# Editing a minibinder against a protein acetyllysine N-acetyltransferase

The target is a protein acetyllysine N-acetyltransferase from Lactobacillales.

Target sequence: MTTQIETLQKLINEAKSIAFFGGAGVSTESGLPDYRSNTGTYTELEQQQLDPKKVMSKRFLMEHPEKFFNRPNTRKTPLLPKPNAAHLYLAELEKKGKDVRIITQNVDGLHQVAGSKLVIELHGNNRHFHCMKCGREYPYNEIQRDEQNIPRCPIDNGIIRADVILFGENLKPGVLDRAKKIMASSDLLIIAGTSLTVNPSKNLIHYFEGNHVVVINKTPLDLDLTVDLTIEGAVGEIFSQLSASSI

Starting binder sequence: WEDKEYTLEELQVMREHVQDQIRSSLGYNDDDDIDDYTPEEEKIYLNLARNFNILVKRYNELKEKLKAEQ

Co-folded model of the target and the binder:
């Protein structure tokens, strides 16, 4: 165990409450396509027909729903991501009685699969679905598609969509308010696997009023905030070196 | 991952994961314009966009191949 790992372990053991703020980097060791070694360029994007920001937007959903939903409706695959050591460790801490509060930019639900119960999903989730007209919730397996392959509410024929936040939409105020309260009332803040350069996540960390801040990320972060410990590395690998036995 | 062959279902799920990564990495308010990104954010977005388009292309090509075999 390195000196940085020993310091992190001590901070976790001593904390009364932990706010964990995580982004895409928390899940990169869970079998998802790696994007950090990629060499994407503006030239490639301009030559391609699909800009993800455009085709993943509320506007595109409303204007071209048949293109937005043009795919088979399947949920079983051998490529489903699995929780890694970071997800599992945080869940184990909570199970053993540590007050662990997770705020995540991820929509993949891996914290919940690992057993974490106190999870705030800032950008929504890819597991729950609702009708855009009436708001009624539907499980994935009850969703039926019309002749244009668009998921439709059986009550009012409204479009059914996943509970993810689309480009052009704001984050839900109630979700942000809960995240702010968690930040303001937590003793230790761990920021992991995220750049924290985009709103509203950029502003959320300034609500933290506790004693210590830890950053765990593959690349350095320039935060407007005093950081007690920075560990550069893969989030899952760092968490694999920690123990929940001493809490 | 680019060196492996995948089924249509696998390609679709991988594309959905890349979409989730994009959602995790980008802002949704006035700051979600790529012109407002830092160089690091821009690199992340362009890399994710590349992965997204590879998966879309592979899916469409395999779908057409299987359709032609009917």
């Amino acid at each position: 165990m390195t000196t940085q790992i020993e310091t992190l372990q001590k901070l976790i053991n001593e904390a009364k409450s932990i706010a964990f703020f995580g982004g895409a980097g928390v899940s990169t060791e869970s079998g998802l396509p790696d994007y950090r070694s990629n060499t994407g360029t503006y030239t490639e994007l301009e030559q391609q027909q699909l800009d993800p920001k455009k085709v993943m937007s509320k506007r595109f959903l409303m204007e071209h729903p048949e293109k937005f939903f043009n795919r088979p409706n399947t949920r079983k695959t051998p490529l489903l991501p699995k929780p890694n050591a970071a997800h599992l460790y945080l869940a184990e801490l909570e199970k053993k009685g540590k007050d662990v509060r997770i705020i995540t930019q991820n929509v993949d639900g891996l914290h919940q699969v690992a057993g974490s119960k106190l999870v705030i999903e800032l950008h929504g989730n890819n597991r729950h679905f609702h009708c855009m007209k009436c708001g009624r919730e539907y499980p994935y397996n009850e969703i039926q598609r019309d002749e244009q392959n668009i998921p439709r509410c059986p009550i009012d024929n409204g479009i059914i969509r996943a509970d993810v936040i689309l480009f052009g939409e704001n984050l839900k105020p109630g979700v942000l308010d809960r995240a702010k309260k968690i930040m303001a009332s937590s003793d230790l803040l761990i920021i992991a696997g995220t750049s924290l350069t985009v709103n509203p996540s950029k502003n959320l960390i300034h609500y933290f009023e506790g004693n210590h801040v830890v950053v765990i990320n593959k690349t350095p972060l320039d935060l407007d905030l005093t950081v007690d410990l920075t560990i550069e590395g893969a989030v899952g690998e760092i968490f694999s070196q920690l123990s929940a036995s001493s809490i | 991952w680019e060196d492996k062959e995948y089924t249509l279902e696998e390609l679709q799920v991988m594309r959905e994961h890349v979409q989730d990564q994009i959602r995790s990495s980008l802002g949704y308010n006035d700051d979600d314009d790529i012109d407002d990104y830092t160089p690091e954010e821009e690199k992340i977005y362009l890399n994710l966009a590349r992965n997204f388009n590879i998966l879309v292309k592979r899916y469409n090509e395999l779908k057409e191949k299987l359709k032609a075999e009917q």

All structures and binding effects described here are computed, and none is measured.

## Contacts along the two helices

With E42L+L48V, the binder is predicted to hold the target far less firmly than the starting design does. On binder helix 2, E42 hydrogen-bonds to target Y42, and L48 rests against target Y35. The edits remove a carboxylate and shorten a nonpolar side chain, but the mutant has no reliable bound model to show which matters. The starting design remains the current lead.

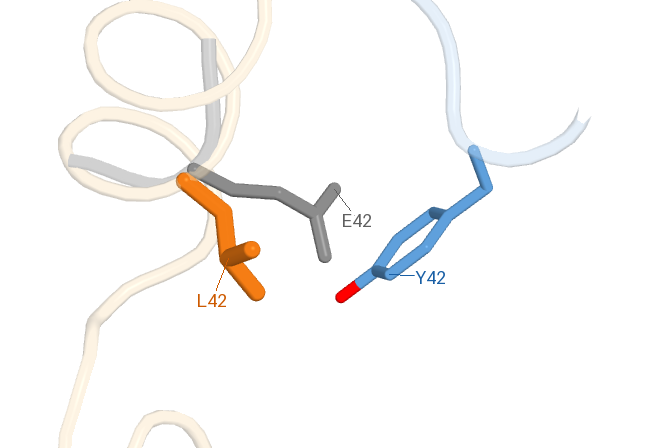
E42L overlaid on the earlier pose, with the old side chain in gray, the new one in orange and target Y42 in blue. Here and below, any dashes link polar atoms that lie close in one sampled model; the text counts only contacts that most of the models share.

The Q12E+N60D mutant is expected to be better able to bind the target. Binder Q12 lies against target R71 and P72, whereas E12 lies against P72 and T74. Position 60 makes no lasting contact in either form. Meanwhile, binder W1, H17 and V18 settle onto target Y35 as I44 leaves it. This repacking may help, though neither edit can be credited alone. Both enter the current lead.

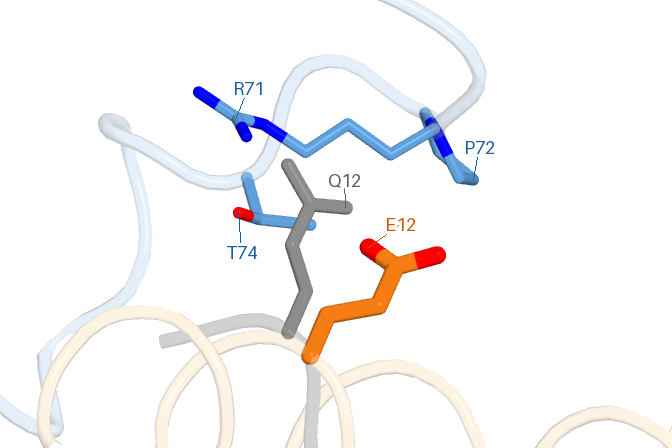
Q12E beside target R71, P72 and T74.

In the E41M mutant, predicted recognition of the target is far poorer. Binder E41 hydrogen-bonds to target T197 and touches V198. Methionine offers similar length without the carboxylate, and the mutant cannot be placed with confidence, which suggests that packing alone is insufficient here. E41 stays.

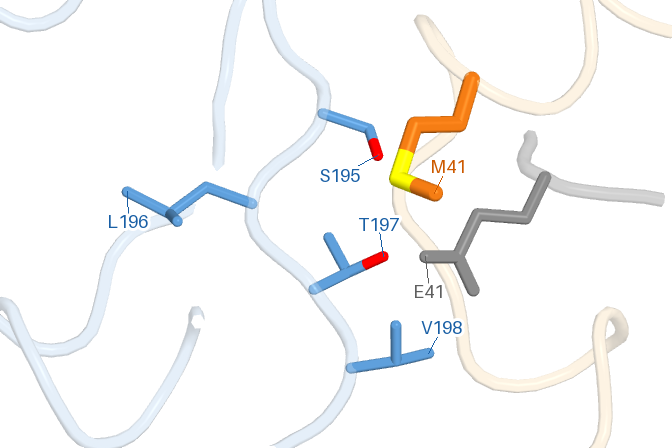
E41M overlaid on the earlier pose, near target S195, L196, T197 and V198.

With E10D+E41K, the binder is modelled as holding the target much less firmly, and no dependable pose emerges. One edit shortens a side chain that leans on target L79, and the other reverses the charge facing target T197. The result fits a preference for glutamate at position 41, but E10D may also contribute. Neither is kept.

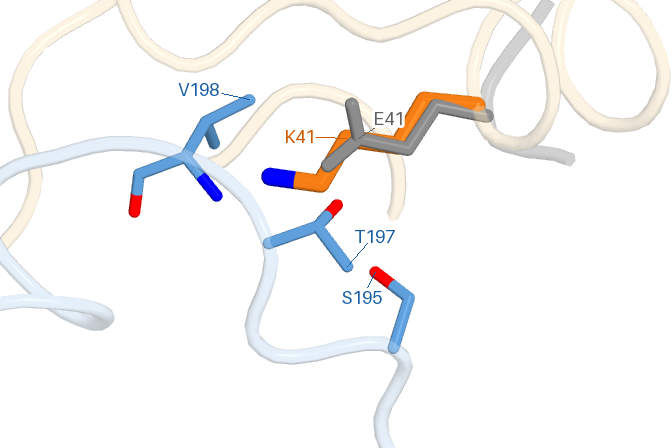
E41K overlaid on the earlier pose, near target S195, T197 and V198.

The M14I edit is predicted to leave the binder less able to bind the target. Both side chains touch target Y35, but binder W1, E10 and E12 lose their respective contacts with target P33, L79 and P72. Branched isoleucine may seat helix 1 differently from flexible methionine, at a cost that a new salt bridge from binder D60 to target R71 does not offset. M14 stays.

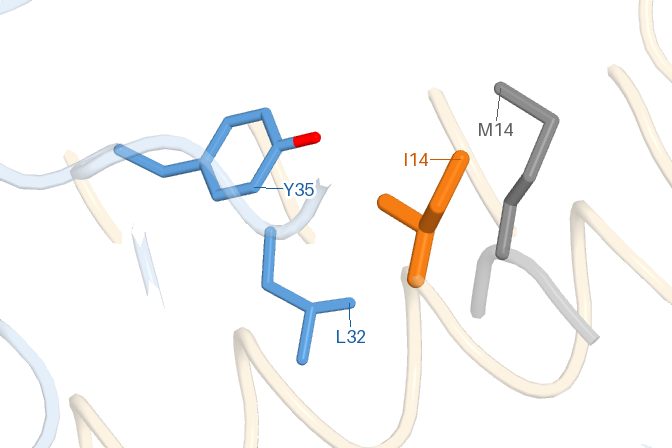
M14I beside target L32 and Y35.

In the E10L+N53V mutant, computed recognition is far poorer, and the bound arrangement is uncertain. In the current lead, binder N53 hydrogen-bonds to the backbone of target L50, which a valine side chain cannot do. E10L also removes a charge beside target L79. Either loss could matter, and both edits are dropped.

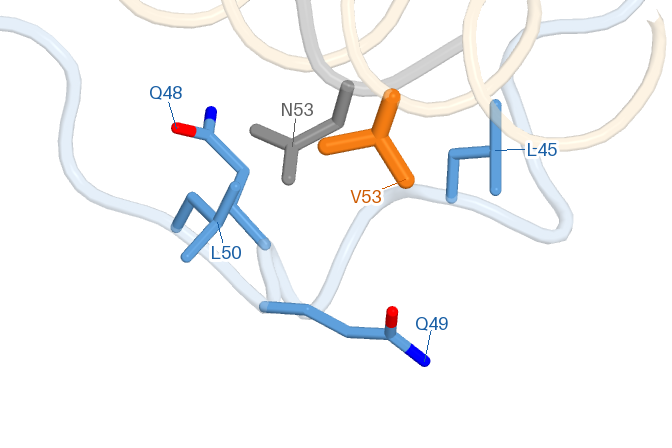
N53V overlaid on the earlier pose, near target L45, Q48, Q49 and L50.

## The connecting loop and its flanking helices

With Y28L, the binder is predicted to hold the target more firmly. Y28, in the binder's loop, touches target H123, I165, L166, F167 and L171 and hydrogen-bonds to the I165 backbone. L28 keeps I165 and L171 and adds a backbone-to-backbone hydrogen bond with target G168. The binder also shifts, bringing its H17 against target A24 and its D20 against target N106. The smaller side chain may allow a better overall fit despite touching less. Y28L joins the current lead.

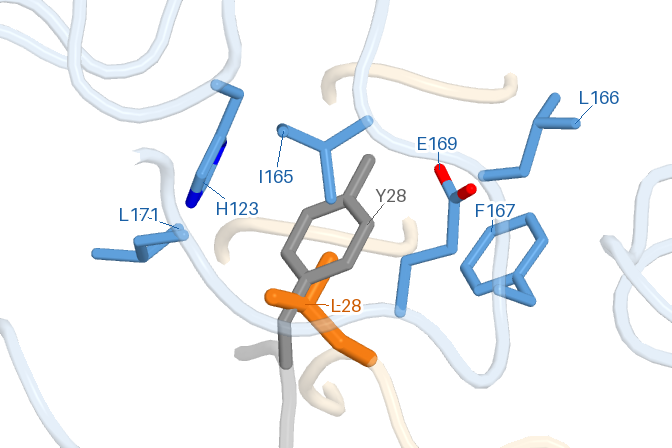
Y28L among target H123, I165, L166, F167 and L171.

The E12Q+E42K mutant is expected to be better able to bind the target. E12 has no steady partner in the current lead, while the restored Q12 hydrogen-bonds to the backbone of target P72. Binder E42 by now only grazes target Y42, and K42 makes no lasting contact. Binder R15 and R23 gain hydrogen bonds to the target backbone at R71 and I165. The edits cannot be separated, so glutamine's own worth remains uncertain. Both are carried forward.

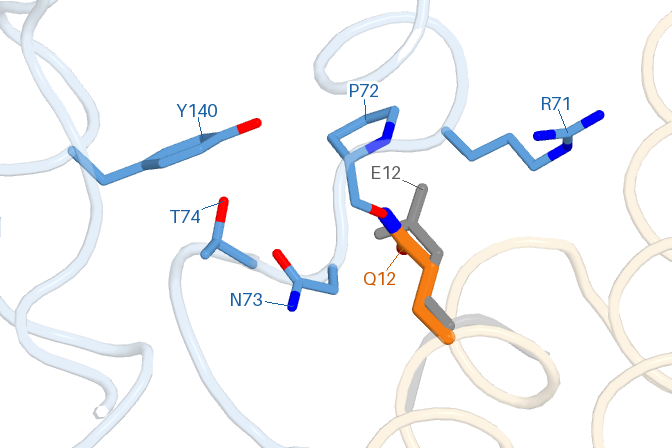
E12Q beside target R71, P72, N73 and T74.

In the Q19K mutant, predicted recognition is much poorer. Binder Q19 lies against target M56, and the lysine version yields no trustworthy pose. A plausible reason is the cost of placing a positive charge against a nonpolar side chain. The current lead keeps Q19.

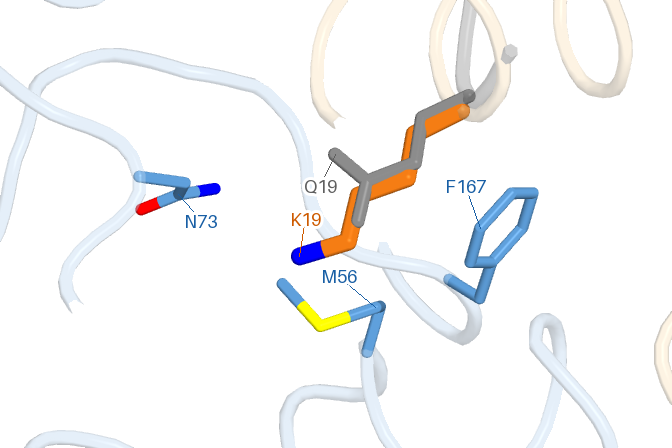
Q19K overlaid on the earlier pose, near target M56, N73 and F167.

With E9V+D30L, the binder is computed to hold the target far less firmly. Binder position 9 trades target R75 for P72, T74 and P78. In the loop, D30 touches target S57, F167 and G168, whereas L30 touches K53 and F167. The binder moves, and its Q12 and R15 lose their hydrogen bonds to the target backbone. Removing two acids near basic target residues may be costly, though the share of each is unknown. Neither edit is kept.

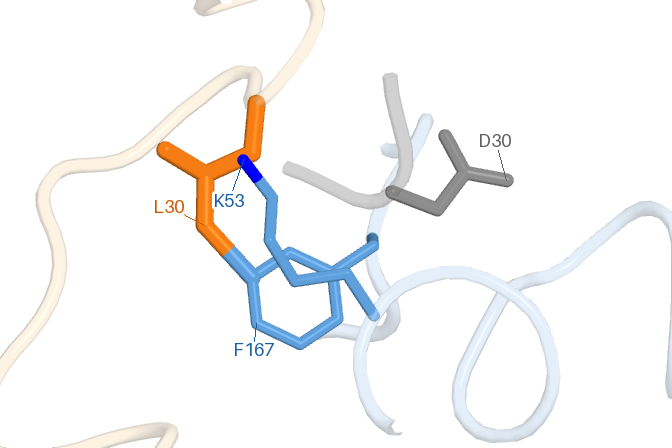
D30L near target K53 and F167, with the old binder overlaid on the new pose.

## The surfaces around target L80, R71 and Y42

The E10P+Y59I pair is predicted to leave the binder far less able to bind the target. Binder P10 touches target L80 as E10 does, while position 59 moves from target R71 to P72. R71 also loses its hydrogen bond with binder R15 and the salt bridge that binder D60 makes in the current lead. Those losses, the missing glutamate or proline's tendency to disturb helices could each contribute. Both edits are set aside.

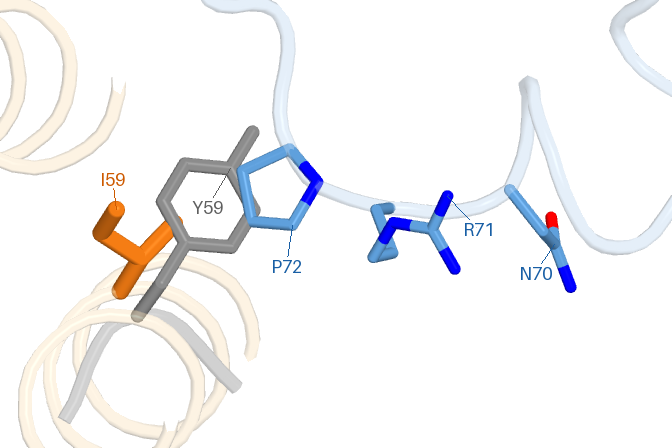
Y59I beside target N70, R71 and P72.

In the E10A mutant, modelled recognition is far poorer, with no reliable placement on the target. This edit isolates binder position 10, and losing its packing against target L80 hardly explains so large an effect. It does suggest that replacing E10 could have hurt the earlier double mutants, so E41K, N53V and Y59I cannot be judged individually. E10 stays.

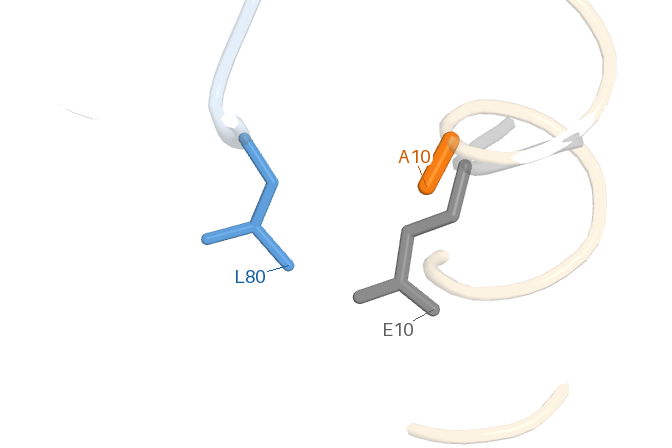
E10A overlaid on the earlier pose, next to target L80.

With L46E, the binder is expected to hold the target about as firmly as before. Binder L46 rests on target Y42, E44 and L45, while E46 finds no steady partner. Binder Q12 and R15 lose hydrogen bonds, but E2 gains others to the backbone of target T41 and Y42, which may compensate. The current lead retains L46.

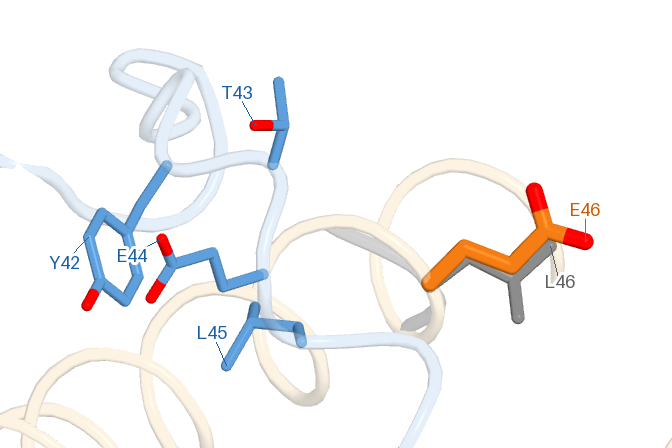
L46E beside target Y42, T43, E44 and L45.

## The pocket around target A24 and Q105

The S24E edit is predicted to leave the binder better able to bind the target. Binder S24 hydrogen-bonds to target Q105. The longer E24 lies against Q105 and T194, hydrogen-bonds to T194 and the backbone of target A24, and forms a salt bridge with target R36. Hydrogen-bond donors next to a positive charge make a natural site for a carboxylate, which probably explains the gain. S24E enters the current lead.

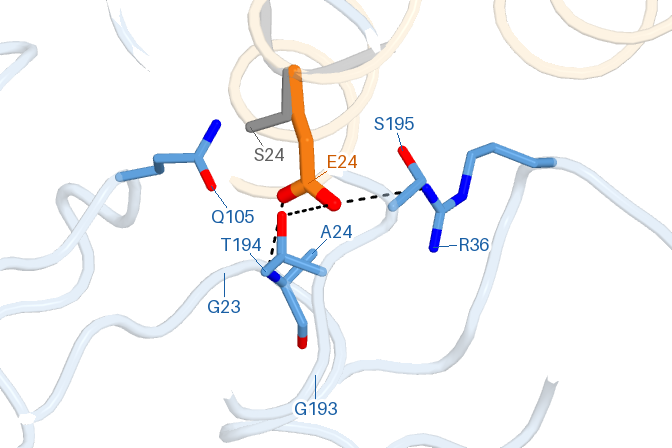
S24E among target A24, R36, Q105 and T194.

In the E24H mutant, predicted recognition is far poorer. Binder H24 still occupies the pocket, touching target G23, A24, Q105 and N106 and hydrogen-bonding to the backbone of A24 and Q105. However, the bonds to target R36 and T194 are gone, and binder D20 comes close to the like charge of target D108. Filling this pocket seems to matter less than matching its charge. E24 stays.

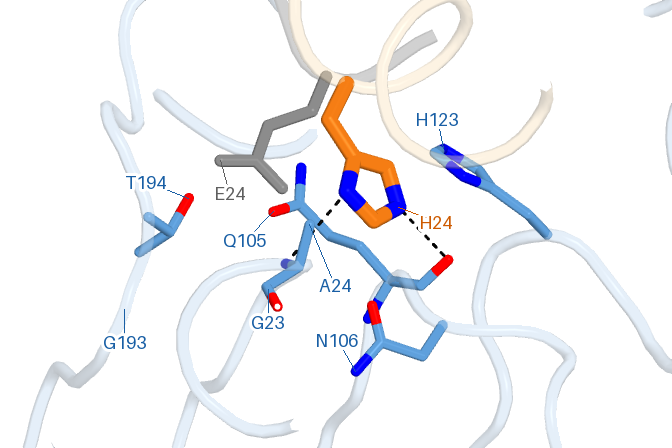
E24H among target G23, A24, Q105, N106 and T194.

## The whole interface

The best design overall carries S24E+Y28L+E42K+N60D, with position 12 back at glutamine. It is predicted to bind far better than the starting design, and its interface is modelled with confidence.

Final binder sequence: WEDKEYTLEELQVMREHVQDQIRESLGLNDDDDIDDYTPEEKKIYLNLARNFNILVKRYDELKEKLKAEQ

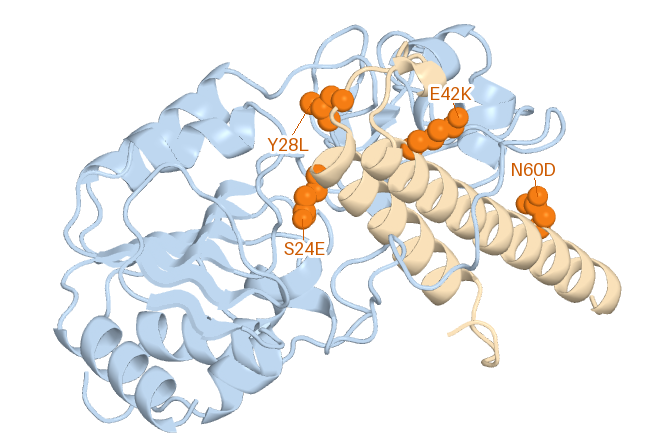
The final complex, with the target in pale blue, the binder in pale orange and side chains that differ from the start as orange spheres.

The predictions favor a binder with glutamate at position 24, reaching target R36, T194 and the A24 backbone, and leucine rather than tyrosine at position 28, against target I165 and L171. Single edits also support flexible methionine at 14 beside target Y35, neutral glutamine at 19 beside target M56, and glutamates at 10 and 41. The last two preferences are poorly explained by the final model, in which E41 has no steady contact.

In that model, binder W1, H17, V18 and L48 help surround target Y35, binder F52 covers a nonpolar patch at target L50, P52, V55 and M56, and binder E16, D32 and D60 pair with target R75, K53 and R71. These contacts suggest nonpolar or aromatic side chains at the first two sites and acids facing the basic residues, although none is tested alone. Binder position 46 appears more tolerant, accepting leucine or glutamate.

The predictions argue against replacing E10 or E41, and against isoleucine at 14, lysine at 19 or histidine at 24. They also disfavor E9V+D30L and E42L+L48V, though only as pairs.